Mutating a minibinder against a bacterial short subunit dehydrogenase

The target is a bacterial short subunit dehydrogenase.

Target sequence: MTQAALPILRAQGHGHIIQLSSVLGVWSLPTLGIYNATKFAVEGLSEALASEVKDFGIHVTLIEPNGYKTEFGGSSAVFGDQLDVYNPLKESLTKIEGLGPDDYGTPEATVPAILTLIDSENPPLRLFLGKLGYVKTERVYGEKLQQWKEWKDVSEAAHG

Starting minibinder: MTLDELLDEYGITDPENREIIRFALEEQRELSELLADAVGPVIGPEEAQRLFQGPYDDYEEKARAVLRPVKAMLQ

This is the structural model for those sequences.
């Protein structure tokens, strides 16, 4: 039976909470709106939590993996091959984004990353697992910042 | 309560939406357990479980926290 961890961590004055999300909690893909919305919810909840617990010396890290091979425990690690009902999701990542077999991470490579995170004195709020998070995130968020900049005068005038 | 029962409680009836949301929530749990098991031999299994538990008392509480905003989006 699992006890609530947060009151214990607050009493200790230190700790680390790790939450599993996805690169698809950071940016979205066509046809994956509900999946994206679910992972974006994890992102928002965890970021708010991080702000709330910071003064107690508690760190929060969102783990944001890209796709990992099905031998990652035999489960559908984002886009495993185990369930036919998830074929549209897998097709969207595999075909639409041009993902091949080498674009999927290996589970063994995640252990050193997690250990480095746990040993850090100053862990990040977000940690990508795998190489694909950085490639698309820089472009997508660069485009967002540029669009906000281009419309700044309109937006500020709307304040009155 | 089962995940299917939670989906019913939140009025998520579209079969495709149910499958996608079920997959996303089960994936989160399974990945957390996998990562905890992978680092457990190095840091201790109890510490590994505590790190990946998060702020929630159990899986049902975690699932409800995610289902609430997802339900609002579907309406």
């Amino acid at each position: 039976m699992t006890q609530a961890a947060l009151p214990i961590l607050r009493a200790q004055g230190h700790g680390h909470i790790i939450q599993l999300s996805s690169v698809l909690g950071v940016w979205s893909l066509p046809t994956l709106g509900i999946y994206n919305a679910t992972k974006f919810a994890v992102e928002g909840l965890s970021e708010a939590l991080a702000s709330e617990v910071k003064d107690f010396g508690i760190h929060v890290t969102l783990i944001e993996p890209n796709g990992y091979k099905t031998e990652f425990g035999g489960s559908s690690a984002v886009f495993g091959d185990q369930l036919d009902v998830y074929n549209p999701l897998k097709e969207s990542l595999t075909k639409i984004e041009g993902l091949g077999p080498d674009d999927y991470g290996t589970p063994e490579a995640t252990v050193p990353a997690i250990l480095t995170l746990i040993d850090s004195e100053n862990p990040p709020l977000r940690l990508f697992l795998g190489k694909l998070g950085y490639v698309k995130t820089e472009r997508v968020y660069g485009e967002k910042l540029q669009q906000w900049k281009e419309w700044k005068d309109v937006s500020e005038a709307a304040h009155g | 309560m089962t995940l299917d029962e939670l989906l019913d409680e939140y009025g998520i009836t579209d079969p495709e939406n149910r499958e996608i949301i079920r997959f996303a929530l089960e994936e989160q749990r399974e990945l957390s357990e996998l990562l905890a098991d992978a680092v457990g031999p190095v840091i201790g299994p109890e510490e590994a479980q505590r790190l990946f538990q998060g702020p929630y008392d159990d899986y049902e509480e975690k699932a409800r926290a995610v289902l609430r905003p997802v339900k609002a989006m579907l309406q």

All structures here are computed, so every effect on binding is a prediction and not a measurement.

Q: How does the starting design respond to G54E and P55A together, in the loop after helix 3?

A: The variant ranks worse, and the parent stays. Gly54 only grazes the target, and Glu54 finds no lasting contact. Pro55 rests against target Leu49, whereas Ala55 meets target Gln19. The whole binder shifts, gaining some contacts but losing those from its Ala24 to target Thr38 and Lys39. Replacing both glycine and proline may reshape the loop, though neither mutation can be blamed alone.

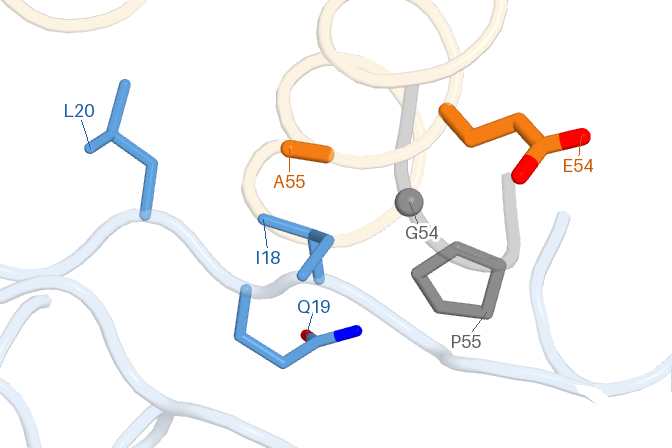
G54E and P55A near target Ile18, Gln19 and Leu20, with the old binder laid onto the new pose, old side chains gray, new ones orange and target residues blue. These views use one predicted model apiece and draw its polar contacts as dashes; the discussion ignores those that don't recur across predictions.

Q: What does I20L do in helix 2?

A: It ranks about the same and is not kept. Binder Leu20 lies against target Ile34 and Tyr35 just as isoleucine does, so this patch seems to accept either hydrophobic shape.

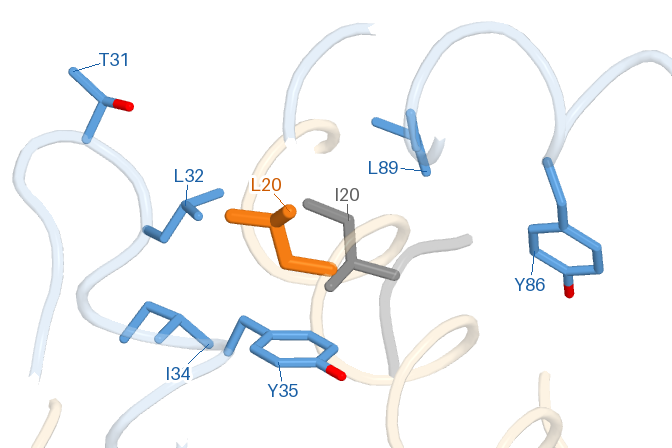
I20L beside target Ile34 and Tyr35.

Q: What follows from R50N in helix 3?

A: The design ranks worse, so Arg50 stays. The arginine has no stable target contact in this parent, and asparagine merely brushes target Met1. The contacts do not explain the drop, though asparagine's poorer fit to helices may contribute.

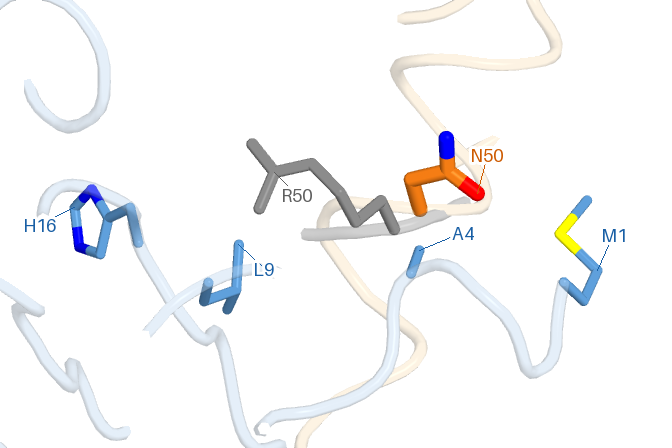
R50N near target Met1, Ala4, Leu9 and His16.

Q: How does L51M, also in helix 3, compare with the parent?

A: This variant ranks better and becomes the parent. Binder Leu51 touches target His16 and Ile118 and forms a backbone hydrogen bond with Ile18, on a target strand. Met51 keeps all this and also packs against Ile18. Nearby, binder Leu35 gains target Ile114 and binder Ile43 gains target Ile118. The longer, flexible side chain probably fills the hydrophobic space between target strand and helix more fully.

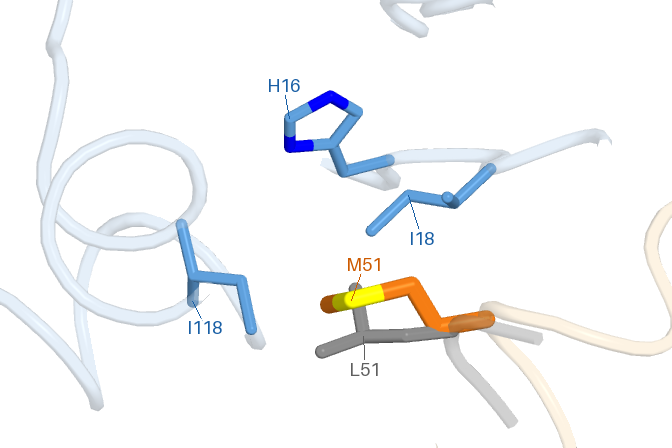
L51M among target His16, Ile18 and Ile118.

Q: What happens with M51V at the same position?

A: It ranks far worse, and Met51 is retained. Valine preserves the backbone hydrogen bond and packing with target Ile18 but loses target His16 and Ile118. It appears too short to span the site, and its branching near the backbone is also less suited to a helix.

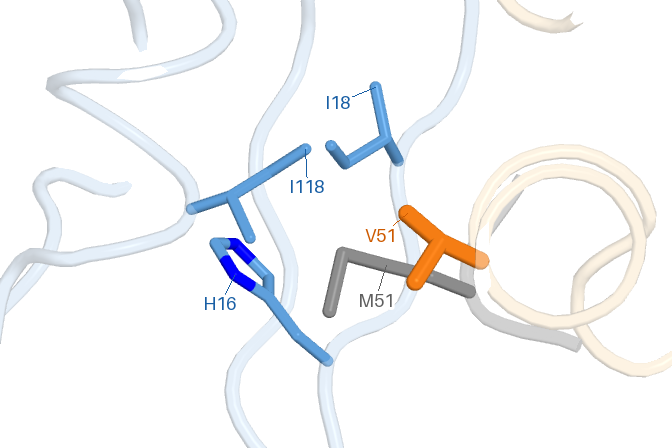
M51V with target His16, Ile18 and Ile118.

Q: Where does S32P, in helix 2, place the design?

A: It ranks worse than the parent and is dropped. Binder Ser32 only skims target Leu20. Proline presses more closely against it, but binder Phe52 loses its own contact with that leucine. Proline cannot donate a helical backbone hydrogen bond, so distortion may outweigh the local gain.

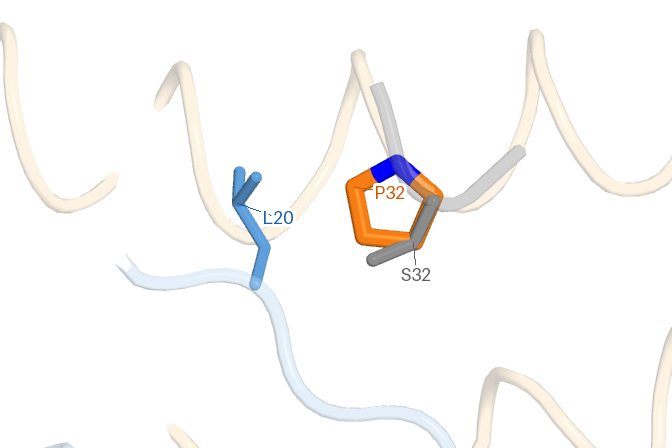
S32P next to target Leu20.

Q: What is the effect of P55L in the loop after helix 3?

A: The result ranks far worse, leaving the parent unchanged. Binder Pro55 sits against target Ile17 and Leu49. Leucine keeps Leu49, gives up Ile17 and forms backbone hydrogen bonds with target Met1 and Thr2. Those bonds involve a chain end that may be mobile and offer little. As with the earlier Ala55 variant, the loop may miss proline's rigidity.

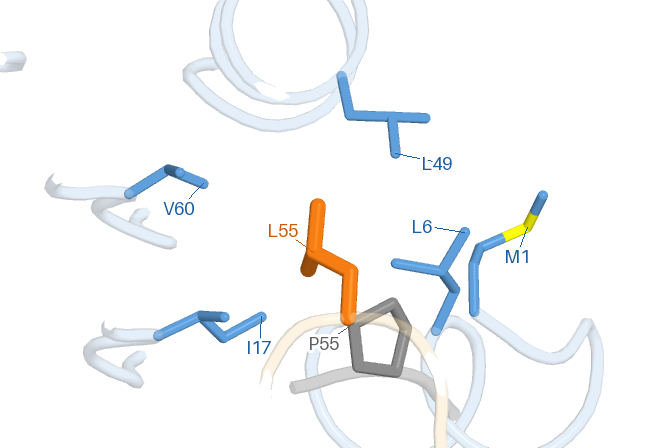
P55L near target Met1, Ile17 and Leu49.

Q: How does F52Q fare in helix 3?

A: It ranks far worse, and Phe52 stays. The phenylalanine covers target Ile18 and Leu20, while glutamine makes only glancing contact with Ile18 and Gln19. The backbone hydrogen bond between binder Ala24 and target Lys39 also disappears. A polar amide is probably a poor substitute for a broad ring on this hydrophobic surface.

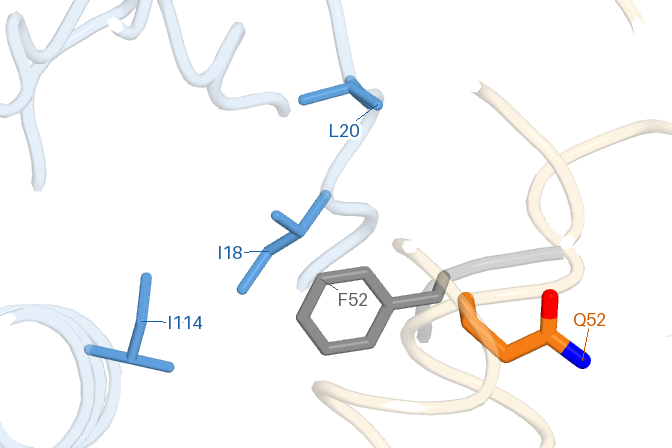
F52Q facing target Ile18, Leu20 and Ile114.

Q: What does M51R do in helix 3?

A: This variant ranks far worse and is set aside. Arg51 retains target His16 and Ile18, including the backbone hydrogen bond, but loses Ile118, as valine does. Length alone seems insufficient, since arginine brings a charge into nonpolar surroundings. Leucine and methionine, the higher-ranked residues here, both reach target Ile118.

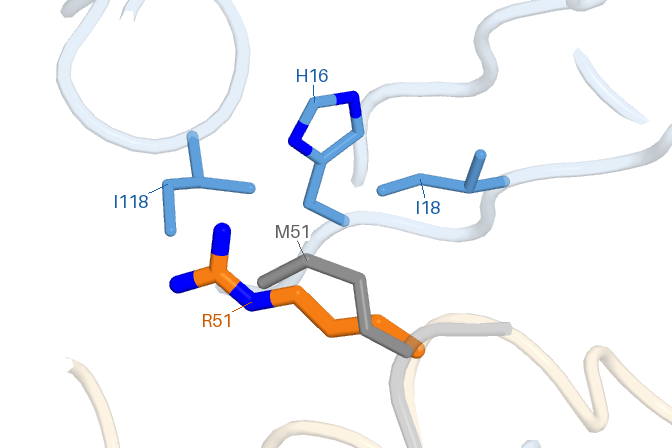
M51R among target His16, Ile18 and Ile118.

Q: What comes of combining A24S and S32T in helix 2?

A: The pair ranks better, and both mutations pass into the new parent. Binder Ala24 nestles against target Tyr35 and Thr38, with a backbone hydrogen bond to Lys39. Ser24 preserves these contacts and adds hydrogen bonds to Thr38 and Lys39, a plausible benefit of a small hydroxyl beside polar partners. Thr32, like the serine before it, only grazes target Leu20. The contacts point toward Ser24, but no variant separates the two mutations.

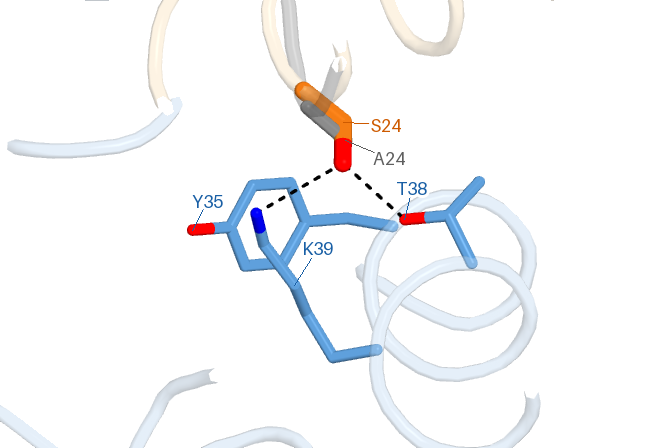
A24S beside target Tyr35, Thr38 and Lys39.

Q: How does the new parent respond to R22K in helix 2?

A: The ranking is about level, so Arg22 remains. Neither residue holds a steady contact with the target, and the swap preserves the positive charge.

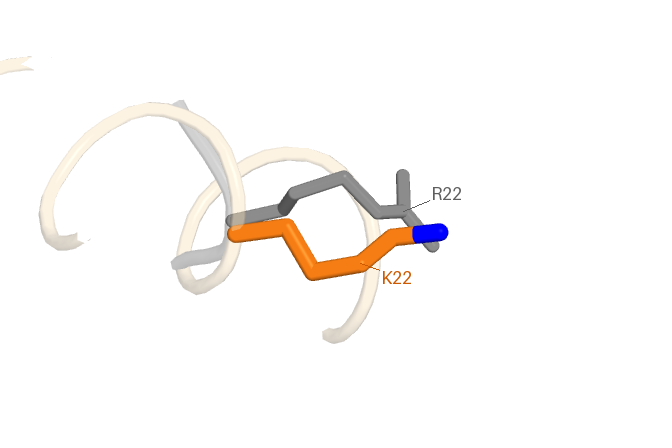
R22K, with no target residue close enough to be drawn.

Q: What does V66I do in helix 4?

A: It ranks much like the parent and is not adopted. Binder Val66 leans on target Thr38, and the larger isoleucine reaches target Val42 as well. There is room for the extra carbon, but the added contact brings no clear predicted gain.

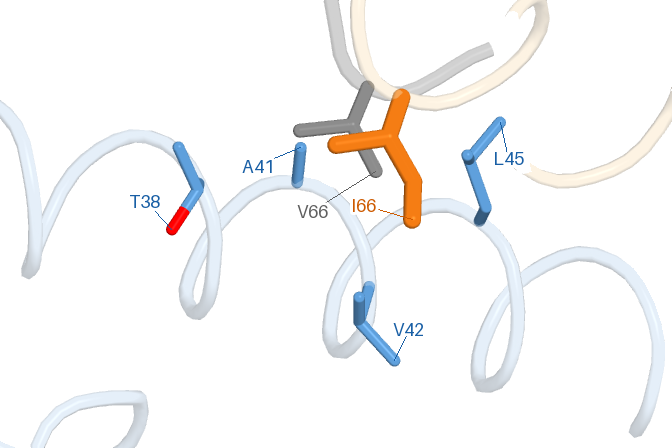
V66I near target Thr38 and Val42.

Q: What about K62Q, also in helix 4?

A: The ranking hardly moves, and Lys62 stays. Lysine and glutamine both just brush target Gln19, suggesting that the charge matters little at this edge of the interface.

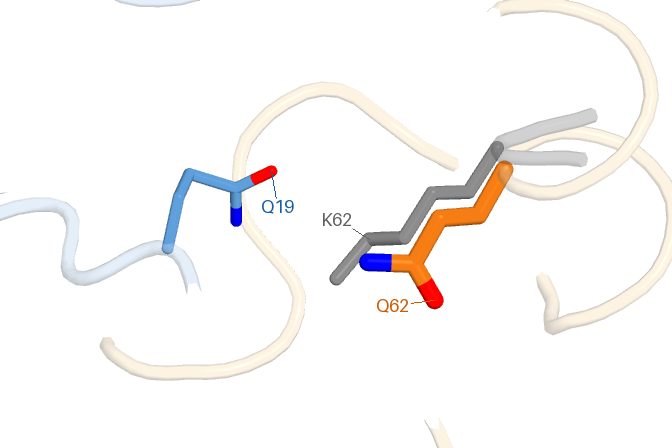
K62Q near target Gln19.

Q: What is the outcome of E16A in helix 2?

A: It ranks about the same, and the parent stands. Neither binder Glu16 nor its replacement engages the target consistently, so trimming the acidic side chain removes no lasting contact.

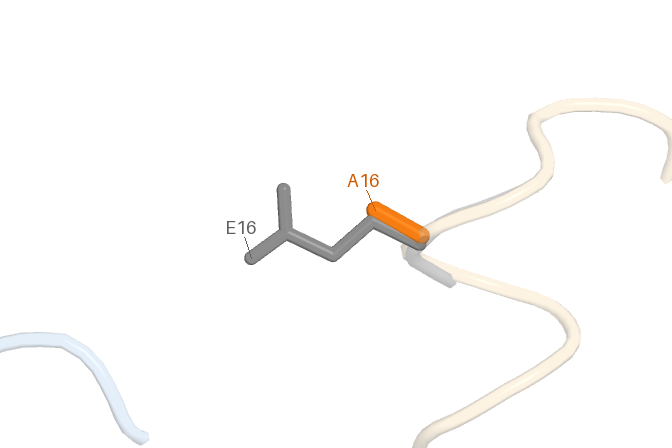
E16A, with no target residue near enough to be shown.

Q: How does reversing a charge in helix 2 with E26K affect the design?

A: The variant ranks roughly even with the parent and is not carried forward. Neither side chain has a stable target partner. Elsewhere binder Val39 loses target Ile118, at no evident cost.

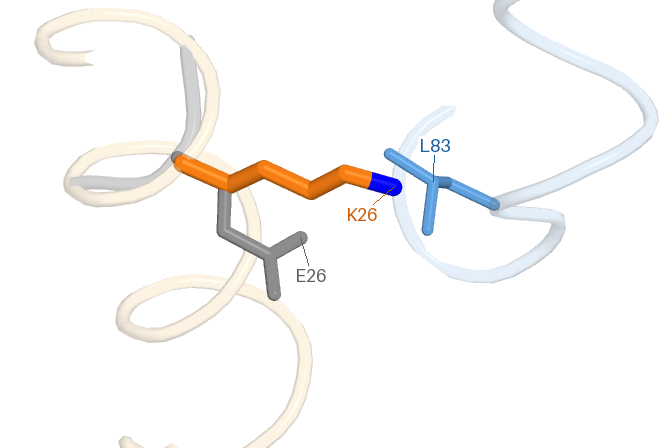
E26K near target Leu83.

Q: Where does F52L, in helix 3, rank?

A: It ranks far worse, so Phe52 is kept. Leucine still touches target Ile18 but no longer reaches Leu20, and new contacts from helix 2 to target Phe72 and Phe79 do not compensate. Read alongside F52Q, this suggests that hydrophobicity is not enough and that the site needs the ring's breadth.

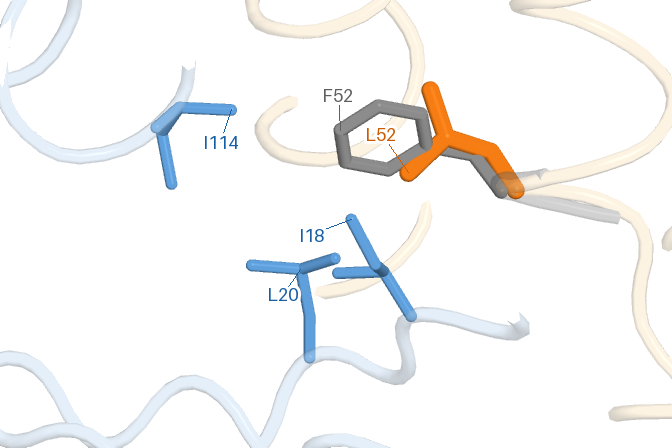
F52L facing target Ile18, Leu20 and Ile114.

Q: What happens when E27D in helix 2 accompanies R50V in helix 3?

A: Together they rank worse, and neither is kept. Binder Asp27 maintains glutamate's hydrogen bond to target Tyr35 and salt bridge with Lys39. Arg50 touches target Ala5 in this parent, and valine touches both Ala5 and Leu9. These contacts leave the decline unexplained. Both replacements favor helices less than the originals do, but their effects cannot be separated.

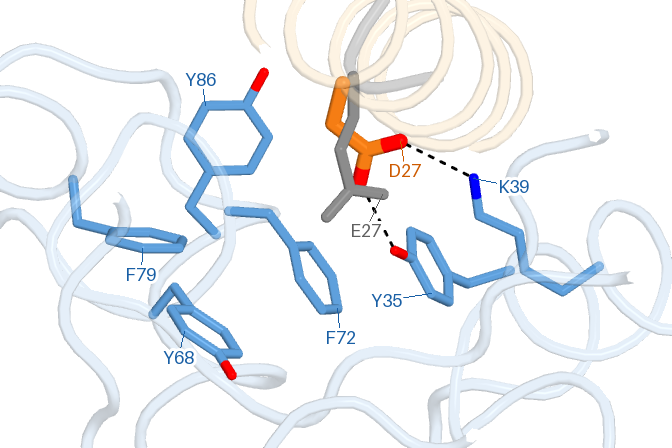
E27D beside target Tyr35 and Lys39.

Q: How does the design fare with E26P in helix 2 and F52M in helix 3?

A: It ranks far worse, and the parent is retained. The modeling yields no reliable placement on the target, so no new contacts can be assigned. Binder Glu26 has no steady target contact, but proline there could disrupt the main interface helix. Methionine removes the ring that covers target Ile18 and Leu20. Either change, or both, could be responsible.

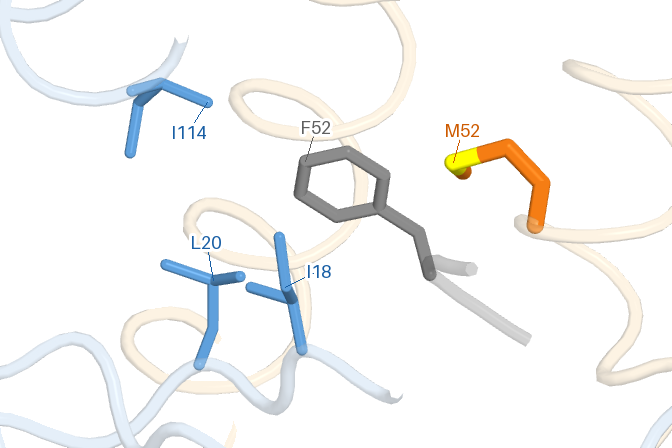
F52M near target Ile18, Leu20 and Ile114, with the variant laid onto the parent's pose.

The best design overall carries A24S, S32T and L51M. It ranks far better than the start, and its interface is predicted with confidence.

Final sequence: MTLDELLDEYGITDPENREIIRFSLEEQRELTELLADAVGPVIGPEEAQRMFQGPYDDYEEKARAVLRPVKAMLQ

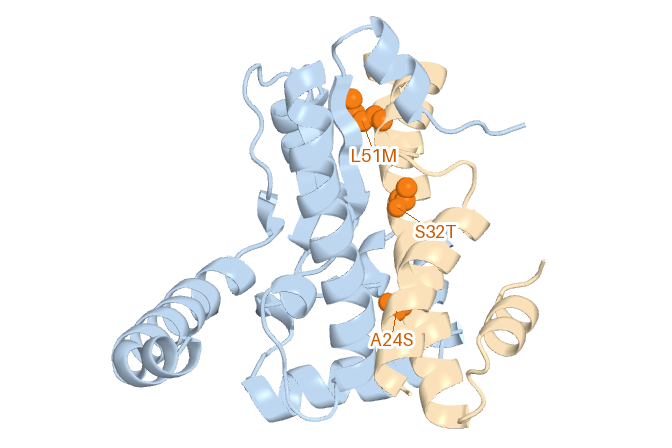
The whole final complex, with the target pale blue, the binder pale orange and the side chains that differ from the start as orange spheres.

For this target, the predictions favor a hydrophobic anchor in binder helix 3. Position 51 does best with methionine, which spans target His16, Ile18 and Ile118 while its backbone bonds to Ile18. Position 52 does best with phenylalanine across target Ile18 and Leu20. In the following loop, proline is preferred at 55, against target Leu49.

Along binder helix 2, the models favor isoleucine or leucine at 20, against target Ile34 and Tyr35. A polar cluster follows, with Ser24 bonding to target Thr38 and Lys39, and Glu27 to Tyr35 and Lys39. Ser24 is supported only in combination with Thr32. Other hydrophobic contacts appear in the model but are not tested by mutation: binder Phe23 meets target Tyr35, Tyr86 and Leu89, and binder Leu35, Val39, Val42 and Ile43 together cover target Ile114, Leu115 and Ile118.

The predictions argue against short or charged side chains at binder position 51, smaller or polar ones at 52, replacing Pro55 or Arg50, and putting proline inside helix 2. The tested swaps at 16, 22, 62 and 66, and lysine at 26, make little difference. Added contacts seem to help only when the hydrophobic anchor and the helices supporting it stay intact.